The target is a bacterial PIN domain-containing protein.

Target sequence: MIAADTSAWVDYSKGVESSCSKHLEAAIFDGSLTMPAPVLFEILSAPGLTKEAEKSILELPRLEITTGFWDRAGRLRRAILKIGLKARSMDCLIAQNCIDHGIGLIASDRDFRHYLKFGLKIV

Starting nanobody, numbered sequentially along its chain: DVQLVESGGGVVQPGGSLRLSCVASGYTASISSVGWYRQAPGKEREKVAHINRSGETSYADSAKGRFTISRDESKNTVYLQMNSLRPEDTAAYYCRALDRLLLRHYWGQGTLVTVSS

Backbone model:
């Protein structure tokens, strides 16, 4: 199973053929895609999301939020900020959700590299 | 909806070749990725080859160098050229397609390939 960052979904939805959007399409085709809860939040927030697309998105397997997730995510973000690196709240929630499940993340945003030493796998 | 029909299966000798066809009909405008799968008796269905929307291909290790997936968009057809066939290639071969907008998969009904002397 593999997850994808919101930017991969944005590229996919626009028909943009980036490395991440192609990887995302392959994961959808293989039935190996899972949905992080923070990514689902961002996708469902899109004003242009059609009912048909929403139905399909809601049917994807999800990365459940586990006990202690919020504490771990907060501490993760603090650890990155203490060493002077950028750590947006949403990226941290996505990263922690993937770390908790041992799931690799399709992402092009280089800020996700800050999470590698904390167990994030970028694929 | 989309219907997929495979053809081109049959009986061949080891070392022989076959070309499988998968013809898509119906509302095919959003069909993007297409793959070939096979299922030998008593085994799980396995992906053999895949072609994405941009035409990039990938293959299972067992198929690399022997099988080639290709697409003719004008005919809504995807091919699997199978060369240097071996008895272990004996299986039912299935076409699978993804509708990228609906996130929906479609299967064909399959075509039999038997490799025996």
């Amino acid at each position: 199973m593999i997850a994808a960052d919101t930017s991969a979904w944005v590229d996919y939805s626009k028909g943009v053929e980036s490395s991440c959007s192609k990887h995302l399409e392959a994961a959808i085709f293989d039935g190996s895609l899972t949905m992080p809860a923070p990514v689902l939040f961002e996708i469902l927030s899109a004003p242009g999301l059609t009912k048909e697309a929403e139905k399909s998105i809601l049917e994807l397997p999800r990365l459940e939020i586990t006990t202690g997730f919020w504490d771990r995510a907060g501490r993760l973000r603090r650890a990155i900020l203490k060493i002077g690196l950028k750590a947006r709240s949403m990226d941290c929630l996505i990263a922690q959700n993937c770390i908790d499940h041992g799931i690799g993340l399709i992402a092009s945003d280089r800020d996700f590299r800050h999470y590698l030493k904390f167990g994030l796998k970028i694929v | 909806d989309v219907q997929l029909v495979e053809s081109g299966g049959g009986v061949v000798q080891p070392g022989g070749s076959l070309r499988l066809s998968c013809v898509a009909s119906g509302y095919t405008a959003s069909i993007s990725s297409v793959g070939w799968y096979r299922q030998a008796p008593g085994k799980e269905r396995e992906k053999v080859a895949h072609i994405n929307r941009s035409g990039e291909t990938s293959y299972a290790d067992s198929a690399k160098g022997r099988f080639t997936i290709s697409r003719d968009e004008s005919k809504n057809t995807v091919y699997l050229q199978m060369n240097s066939l071996r008895p272990e290639d004996t299986a039912a071969y299935y076409c699978r397609a993804l509708d990228r907008l609906l996130l929906r998969h479609y299967w064909g009904q399959g075509t039999l390939v038997t490799v025996s002397s």

All structures and binding effects described here are computed, and none has been tested by experiment.

Problem: Is the E56D+H105F mutant predicted to have less affinity for the target than the starting design?

Solution: No, it has more, and becomes the running best. In the binder's CDR2, the shorter D56 keeps the salt bridge to target K22. In CDR3, F105 gives up histidine's hydrogen bonds to the backbone of target I28 and F29 and packs against both residues. A nonpolar ring plausibly suits this greasy patch, though the two substitutions share the credit.

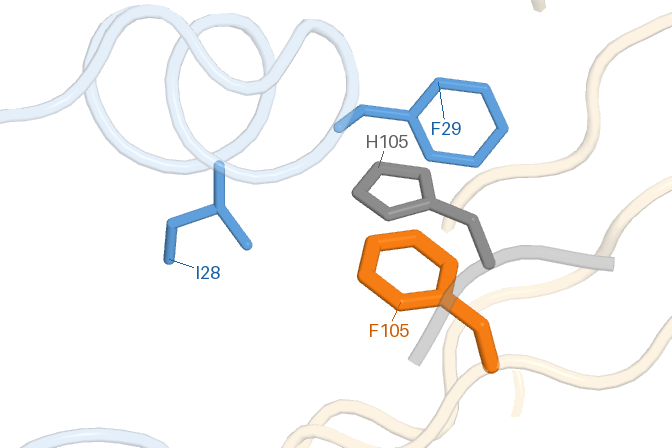
H105F beside target I28 and F29, with the old side chain gray, the new one orange and target residues blue. Throughout, dashed lines are the polar contacts of just the one model drawn; some don't hold up in repeat predictions, and the text doesn't count them.

Problem: Is the D56M mutant expected to keep, gain or lose binding?

Solution: It is likely to lose a great deal, so D56 stays. Uncharged methionine cannot form the salt bridge and hardly reaches target K22. Hydrogen bonds from binder S54 and R100 also disappear. The lysine appears to need an acidic partner.

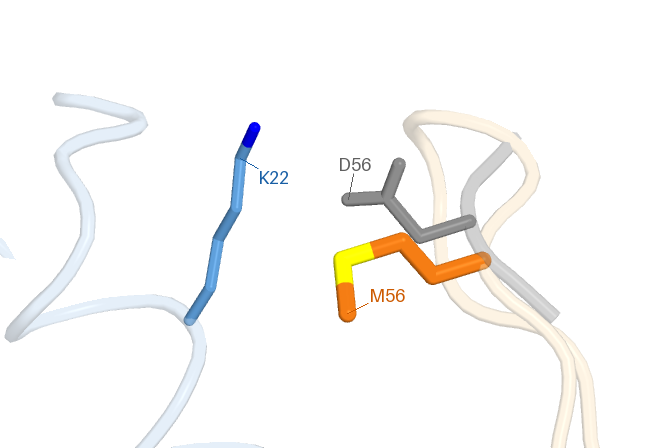
D56M beside target K22.

Problem: Does S33I sacrifice predicted binding strength?

Solution: No, strength improves, and I33 is carried forward. The CDR1 serine hydrogen-bonds to target E25 through both its side chain and backbone. Isoleucine loses those bonds but still lies against target E25 and F29. Its larger, nonpolar side chain probably covers the phenylalanine ring better, repaying the lost bonds.

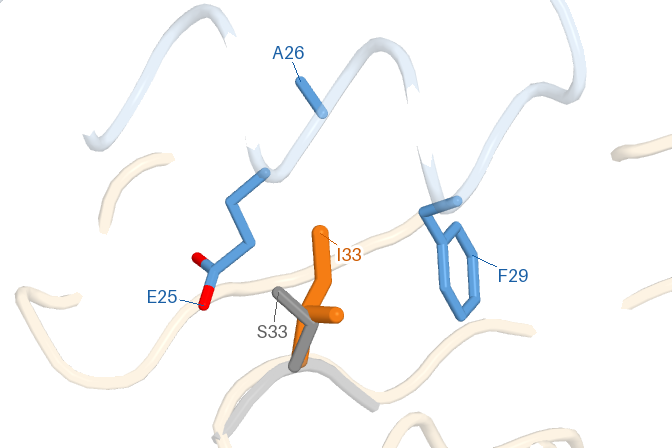
S33I with target E25, A26 and F29.

Problem: Does the G35S mutant match, exceed or fall short of the running best in modeled binding?

Solution: It falls far short and is dropped. Binder G35, in CDR1, only grazes target F29, yet with serine there the complex cannot be modeled reliably. With no trustworthy contacts to inspect, the cause is uncertain, but glycine may leave room that the target's ring needs.

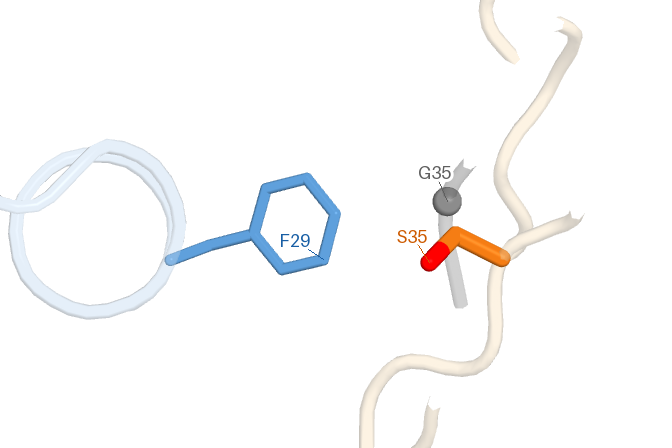
G35S near target F29.

Problem: What is the expected binding outcome of G35P+R53L?

Solution: Probably much weaker binding, so neither substitution is kept. Again, no dependable binding arrangement emerges. Proline adds bulk and constrains the backbone at binder position 35, while leucine removes the CDR2 arginine's salt bridge to target E17. Either could hurt, although the serine result already suggests that G35 is hard to replace.

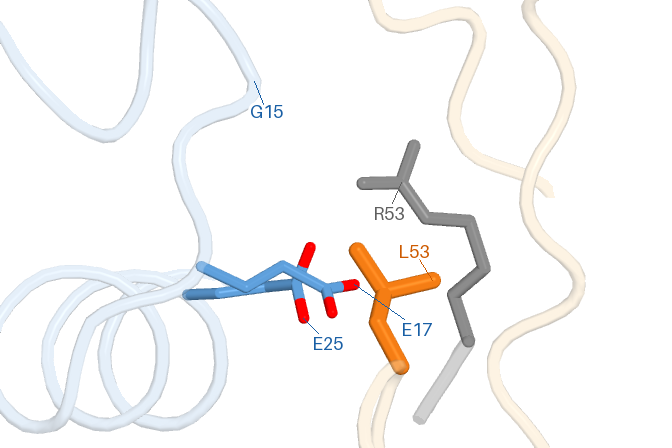
R53L laid onto the earlier design's pose, with target G15, E17 and E25.

Problem: Does the S32G+F105L mutant have less predicted affinity than the running best?

Solution: No, it has more, and takes over as the running best. In CDR1, G32 loses serine's hydrogen bond to target E25, while L105 keeps contact with target F29 but lets go of I28. Meanwhile, binder I33 regains a backbone hydrogen bond to target E25 and now touches A26. Glycine may let the loop settle closer, but its effect cannot be separated from leucine's.

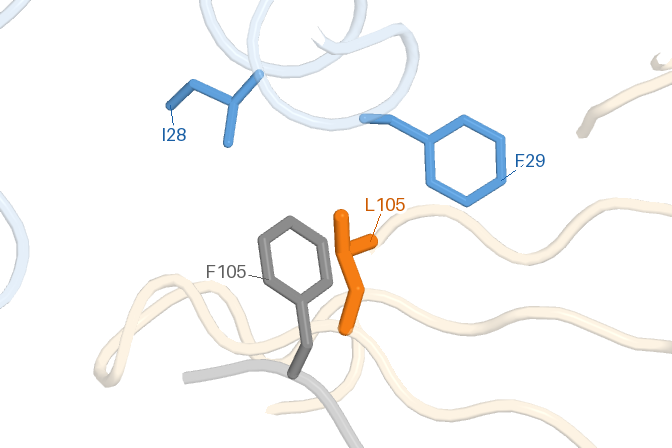
F105L beside target I28 and F29.

Problem: Should we expect V34M to keep, gain or lose binding?

Solution: It is likely to keep about the same binding, and the running best stands. Valine and methionine at this CDR1 position both make only glancing contact with target F29. Binder R96 recovers a hydrogen bond to that residue's backbone, without evident benefit.

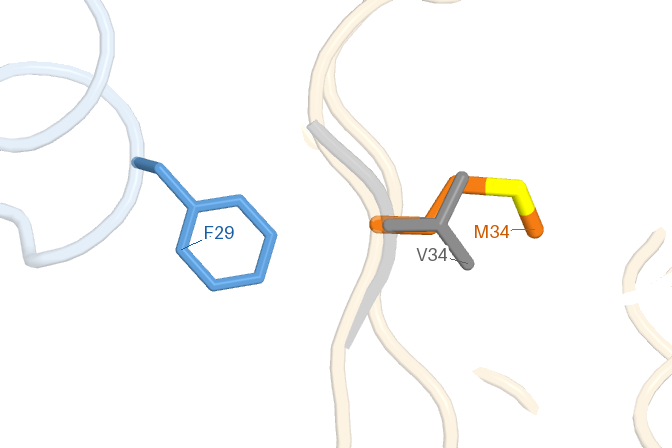
V34M near target F29.

Problem: Does V34F give up binding strength in the prediction?

Solution: No, strength is roughly preserved, and V34 remains. Even phenylalanine scarcely meets target F29, which suggests that this side chain points away from the interface. Neighboring binder I33 loses its backbone bond to target E25 and its contact with A26, at little apparent cost.

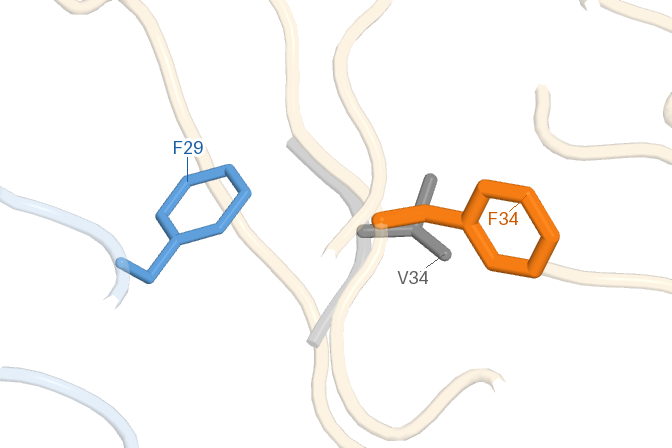
V34F near target F29.

Problem: Is S58T+L105F predicted to match, exceed or fall short of the running best?

Solution: It about matches it and is not adopted. Neither serine nor threonine at position 58 in CDR2 has a lasting contact with the target. F105 restores packing against target I28 alongside F29, and binder R96 again bonds to the backbone of target F29, but these additions bring no clear gain.

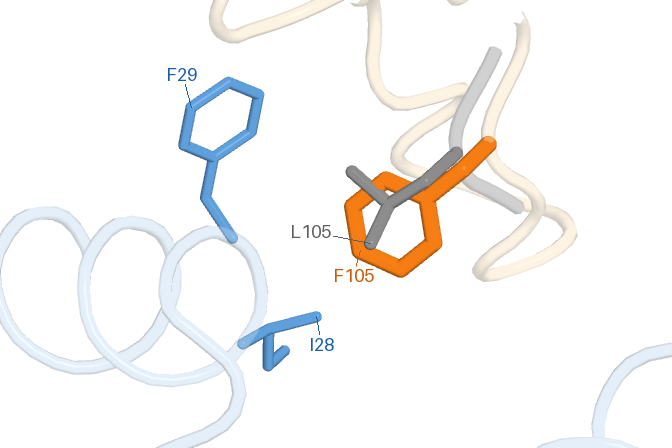
L105F beside target I28 and F29.

Problem: What binding outcome is expected from S54Y+L98W?

Solution: Probably a large loss, and both substitutions are discarded. In CDR2, Y54 trades serine's hydrogen bond to target E17 for packing against E17 and K22. In CDR3, L98 rests on target I28, whereas W98 also reaches E25 and F29 and hydrogen-bonds to Y12. However, binder I33 loses its bond to target E25 and its contact with A26, and binder L103 leaves target Y12. The big rings may push their neighbors out of place.

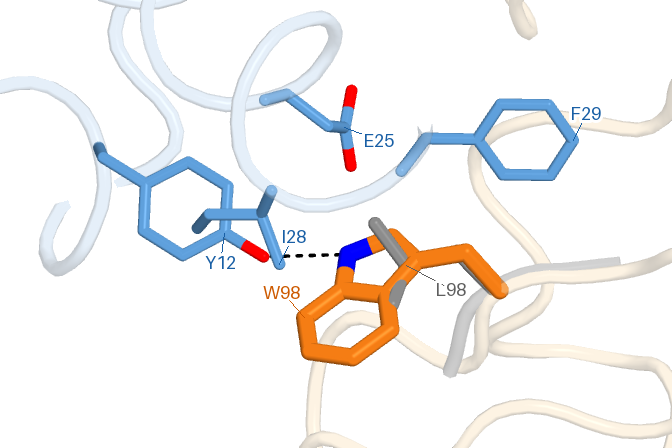
L98W among target Y12, E25, I28 and F29.

Problem: Is the I31L+L105F mutant computed to have less affinity than the running best?

Solution: No, it has about the same, so the running best is unchanged. Position 31 in CDR1 makes no consistent target contact with either side chain. F105 again adds target I28 to its packing and binder R96 regains its bond to the backbone of target F29, again without a clear advantage.

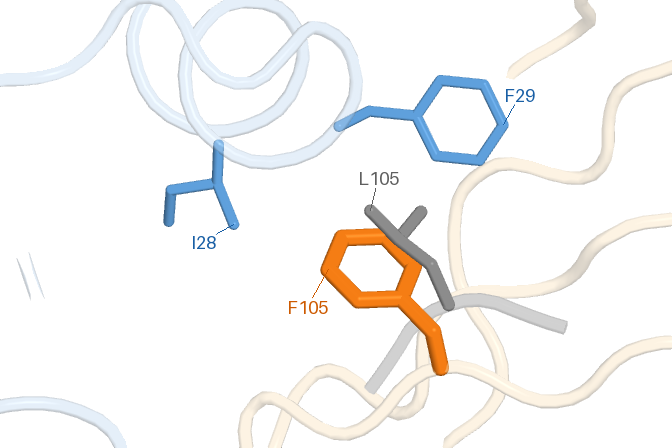
L105F with target I28 and F29.

Problem: Is R100L expected to keep, gain or lose binding?

Solution: It is likely to lose binding, so R100 stays. Leucine preserves this CDR3 residue's packing and main-chain hydrogen bond with target Y12, and adds contact with target E25. It cannot replace the bond from arginine's side chain to the backbone of target Y12. A hydrogen-bond donor seems more useful here than extra nonpolar surface.

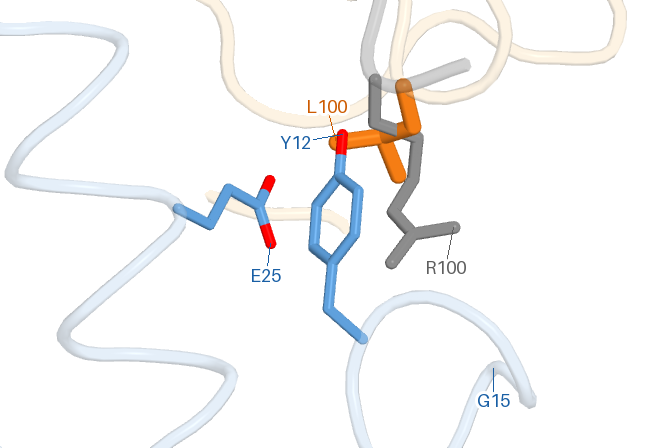
R100L with target Y12, G15 and E25.

Problem: Does V34M+L105F sacrifice modeled binding strength?

Solution: No, strength improves, making this the running best. M34 still only brushes target F29, while F105 covers target I28 and F29. Binder Y37 and R96 gain hydrogen bonds to the backbone of target F29, and binder H50 gains one to target D30, although binder R100 loses its bonds to target Y12. Neither substitution helped noticeably in the V34M or L105F mutants above, so together they may seat the binder slightly differently.

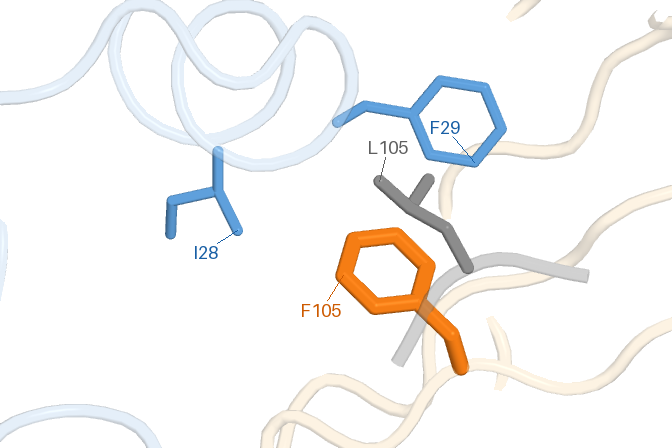
L105F next to target I28 and F29.

Problem: Does D56Y+F105L match, exceed or fall short of the running best in predicted binding?

Solution: It falls short and is set aside. Y56 lies against target K22 without aspartate's salt bridge, and L105 loses target I28. Several hydrogen bonds elsewhere also rearrange. The result fits a preference for an acid at binder position 56, but it also undoes half of the last improvement, so neither substitution can be blamed alone.

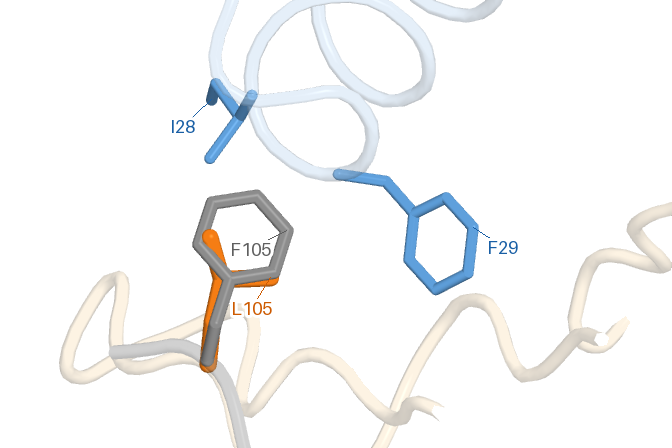
F105L with target I28 and F29, the old binder laid onto the new pose.

Problem: What is the expected effect of L102T on binding?

Solution: Probably little change, and L102 is retained. Threonine at this CDR3 position still packs against target E52 and adds a backbone hydrogen bond to target S56. In exchange, binder L103 loses its own bond to target S56 and its contact with target A53, and binder R104 loses its salt bridge to target E52. The gains and losses appear to cancel.

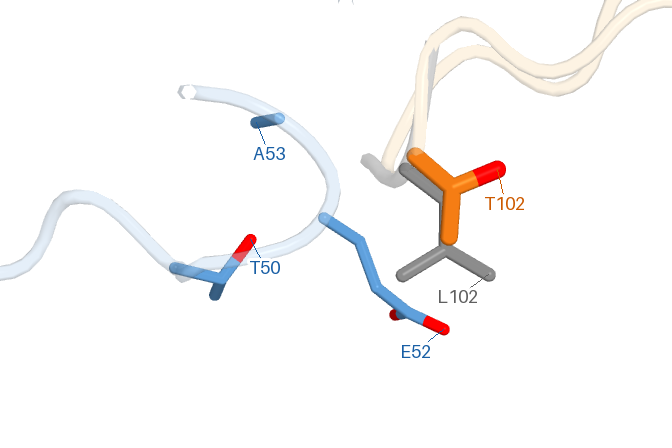
L102T near target T50, E52 and A53.

Problem: Is the L98F+L103W mutant predicted to have less affinity than the running best?

Solution: Yes, far less, and it is rejected. W103 keeps leucine's contacts with target Y12, A53, S56 and I57 and adds W9 and I28. But F98 loses target F29, binder R100 loses target S13 and G15, and binder L102 leaves target E52. The two larger rings probably crowd CDR3, though their separate effects are unknown.

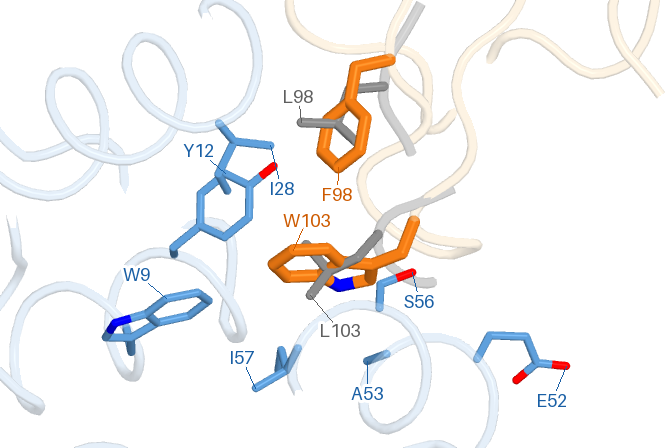
L98F+L103W with target W9, Y12, I28, E52, A53, S56 and I57.

Problem: Is I33F+S54R expected to keep, gain or lose binding?

Solution: It is likely to lose heavily and is not kept. Binder I33 fits against target E25, A26 and F29, and binder S54 hydrogen-bonds to target E17. With both enlarged, the modeling finds no convincing complex. Arginine could in principle pair with the glutamate, so crowding at either site is only a guess.

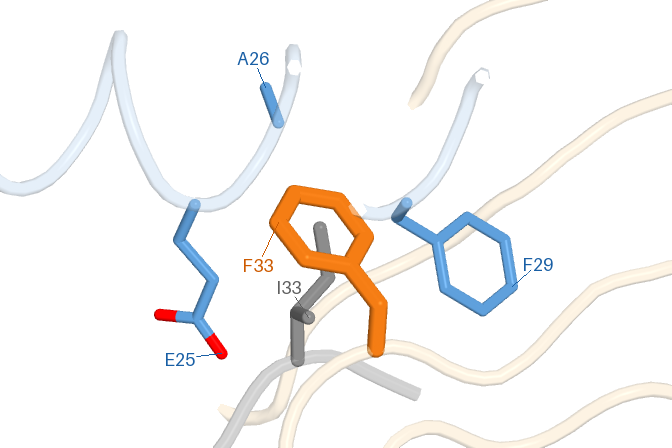
I33F beside target E25, A26 and F29.

The best design overall is the one reached with V34M+L105F. Relative to the start it carries S32G+S33I+V34M+E56D+H105F, and it is predicted to bind far better, with a confidently modeled interface.

Final sequence: DVQLVESGGGVVQPGGSLRLSCVASGYTASIGIMGWYRQAPGKEREKVAHINRSGDTSYADSAKGRFTISRDESKNTVYLQMNSLRPEDTAAYYCRALDRLLLRFYWGQGTLVTVSS

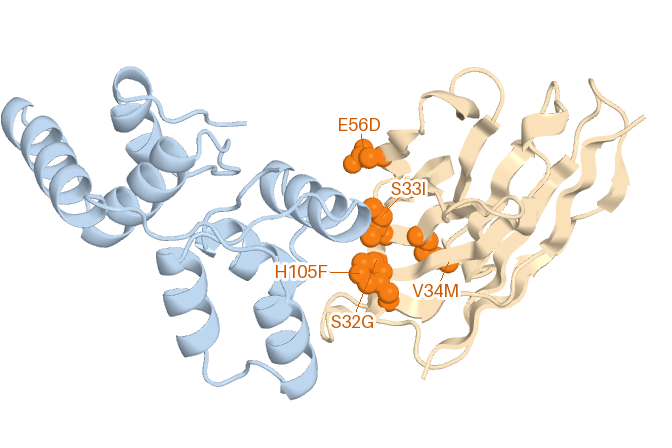
The final complex, with the target pale blue, the binder pale orange and side chains that differ from the start as orange spheres.

The predictions favor a binder that surrounds the target's helical I28 and F29 with well-fitted side chains. Binder I33, L98 and F105 supply nonpolar packing, with F105 preferred in the company of M34. Binder Y37, H50 and R96 also close around target F29, and binder L103 covers the neighboring patch at target Y12, A53, S56 and I57.

Around that core, the models favor polar partners: an acid at binder position 56 for target K22, and arginine at 100 to bond with the target backbone around Y12 and S13. Binder S54 bonds to target E17, while binder K47 and R104 pair with target D30 and E52. Binder positions 31, 58 and 102 appear tolerant of the swaps tried.

The predictions argue against replacing binder G35 or removing the charge at 56 or 100. They also discourage bulkier residues at 33, 54, 98 and 103 than those in the final design, although these enlargements were tried only in pairs. A bigger side chain can touch more of this target and still lower predicted binding.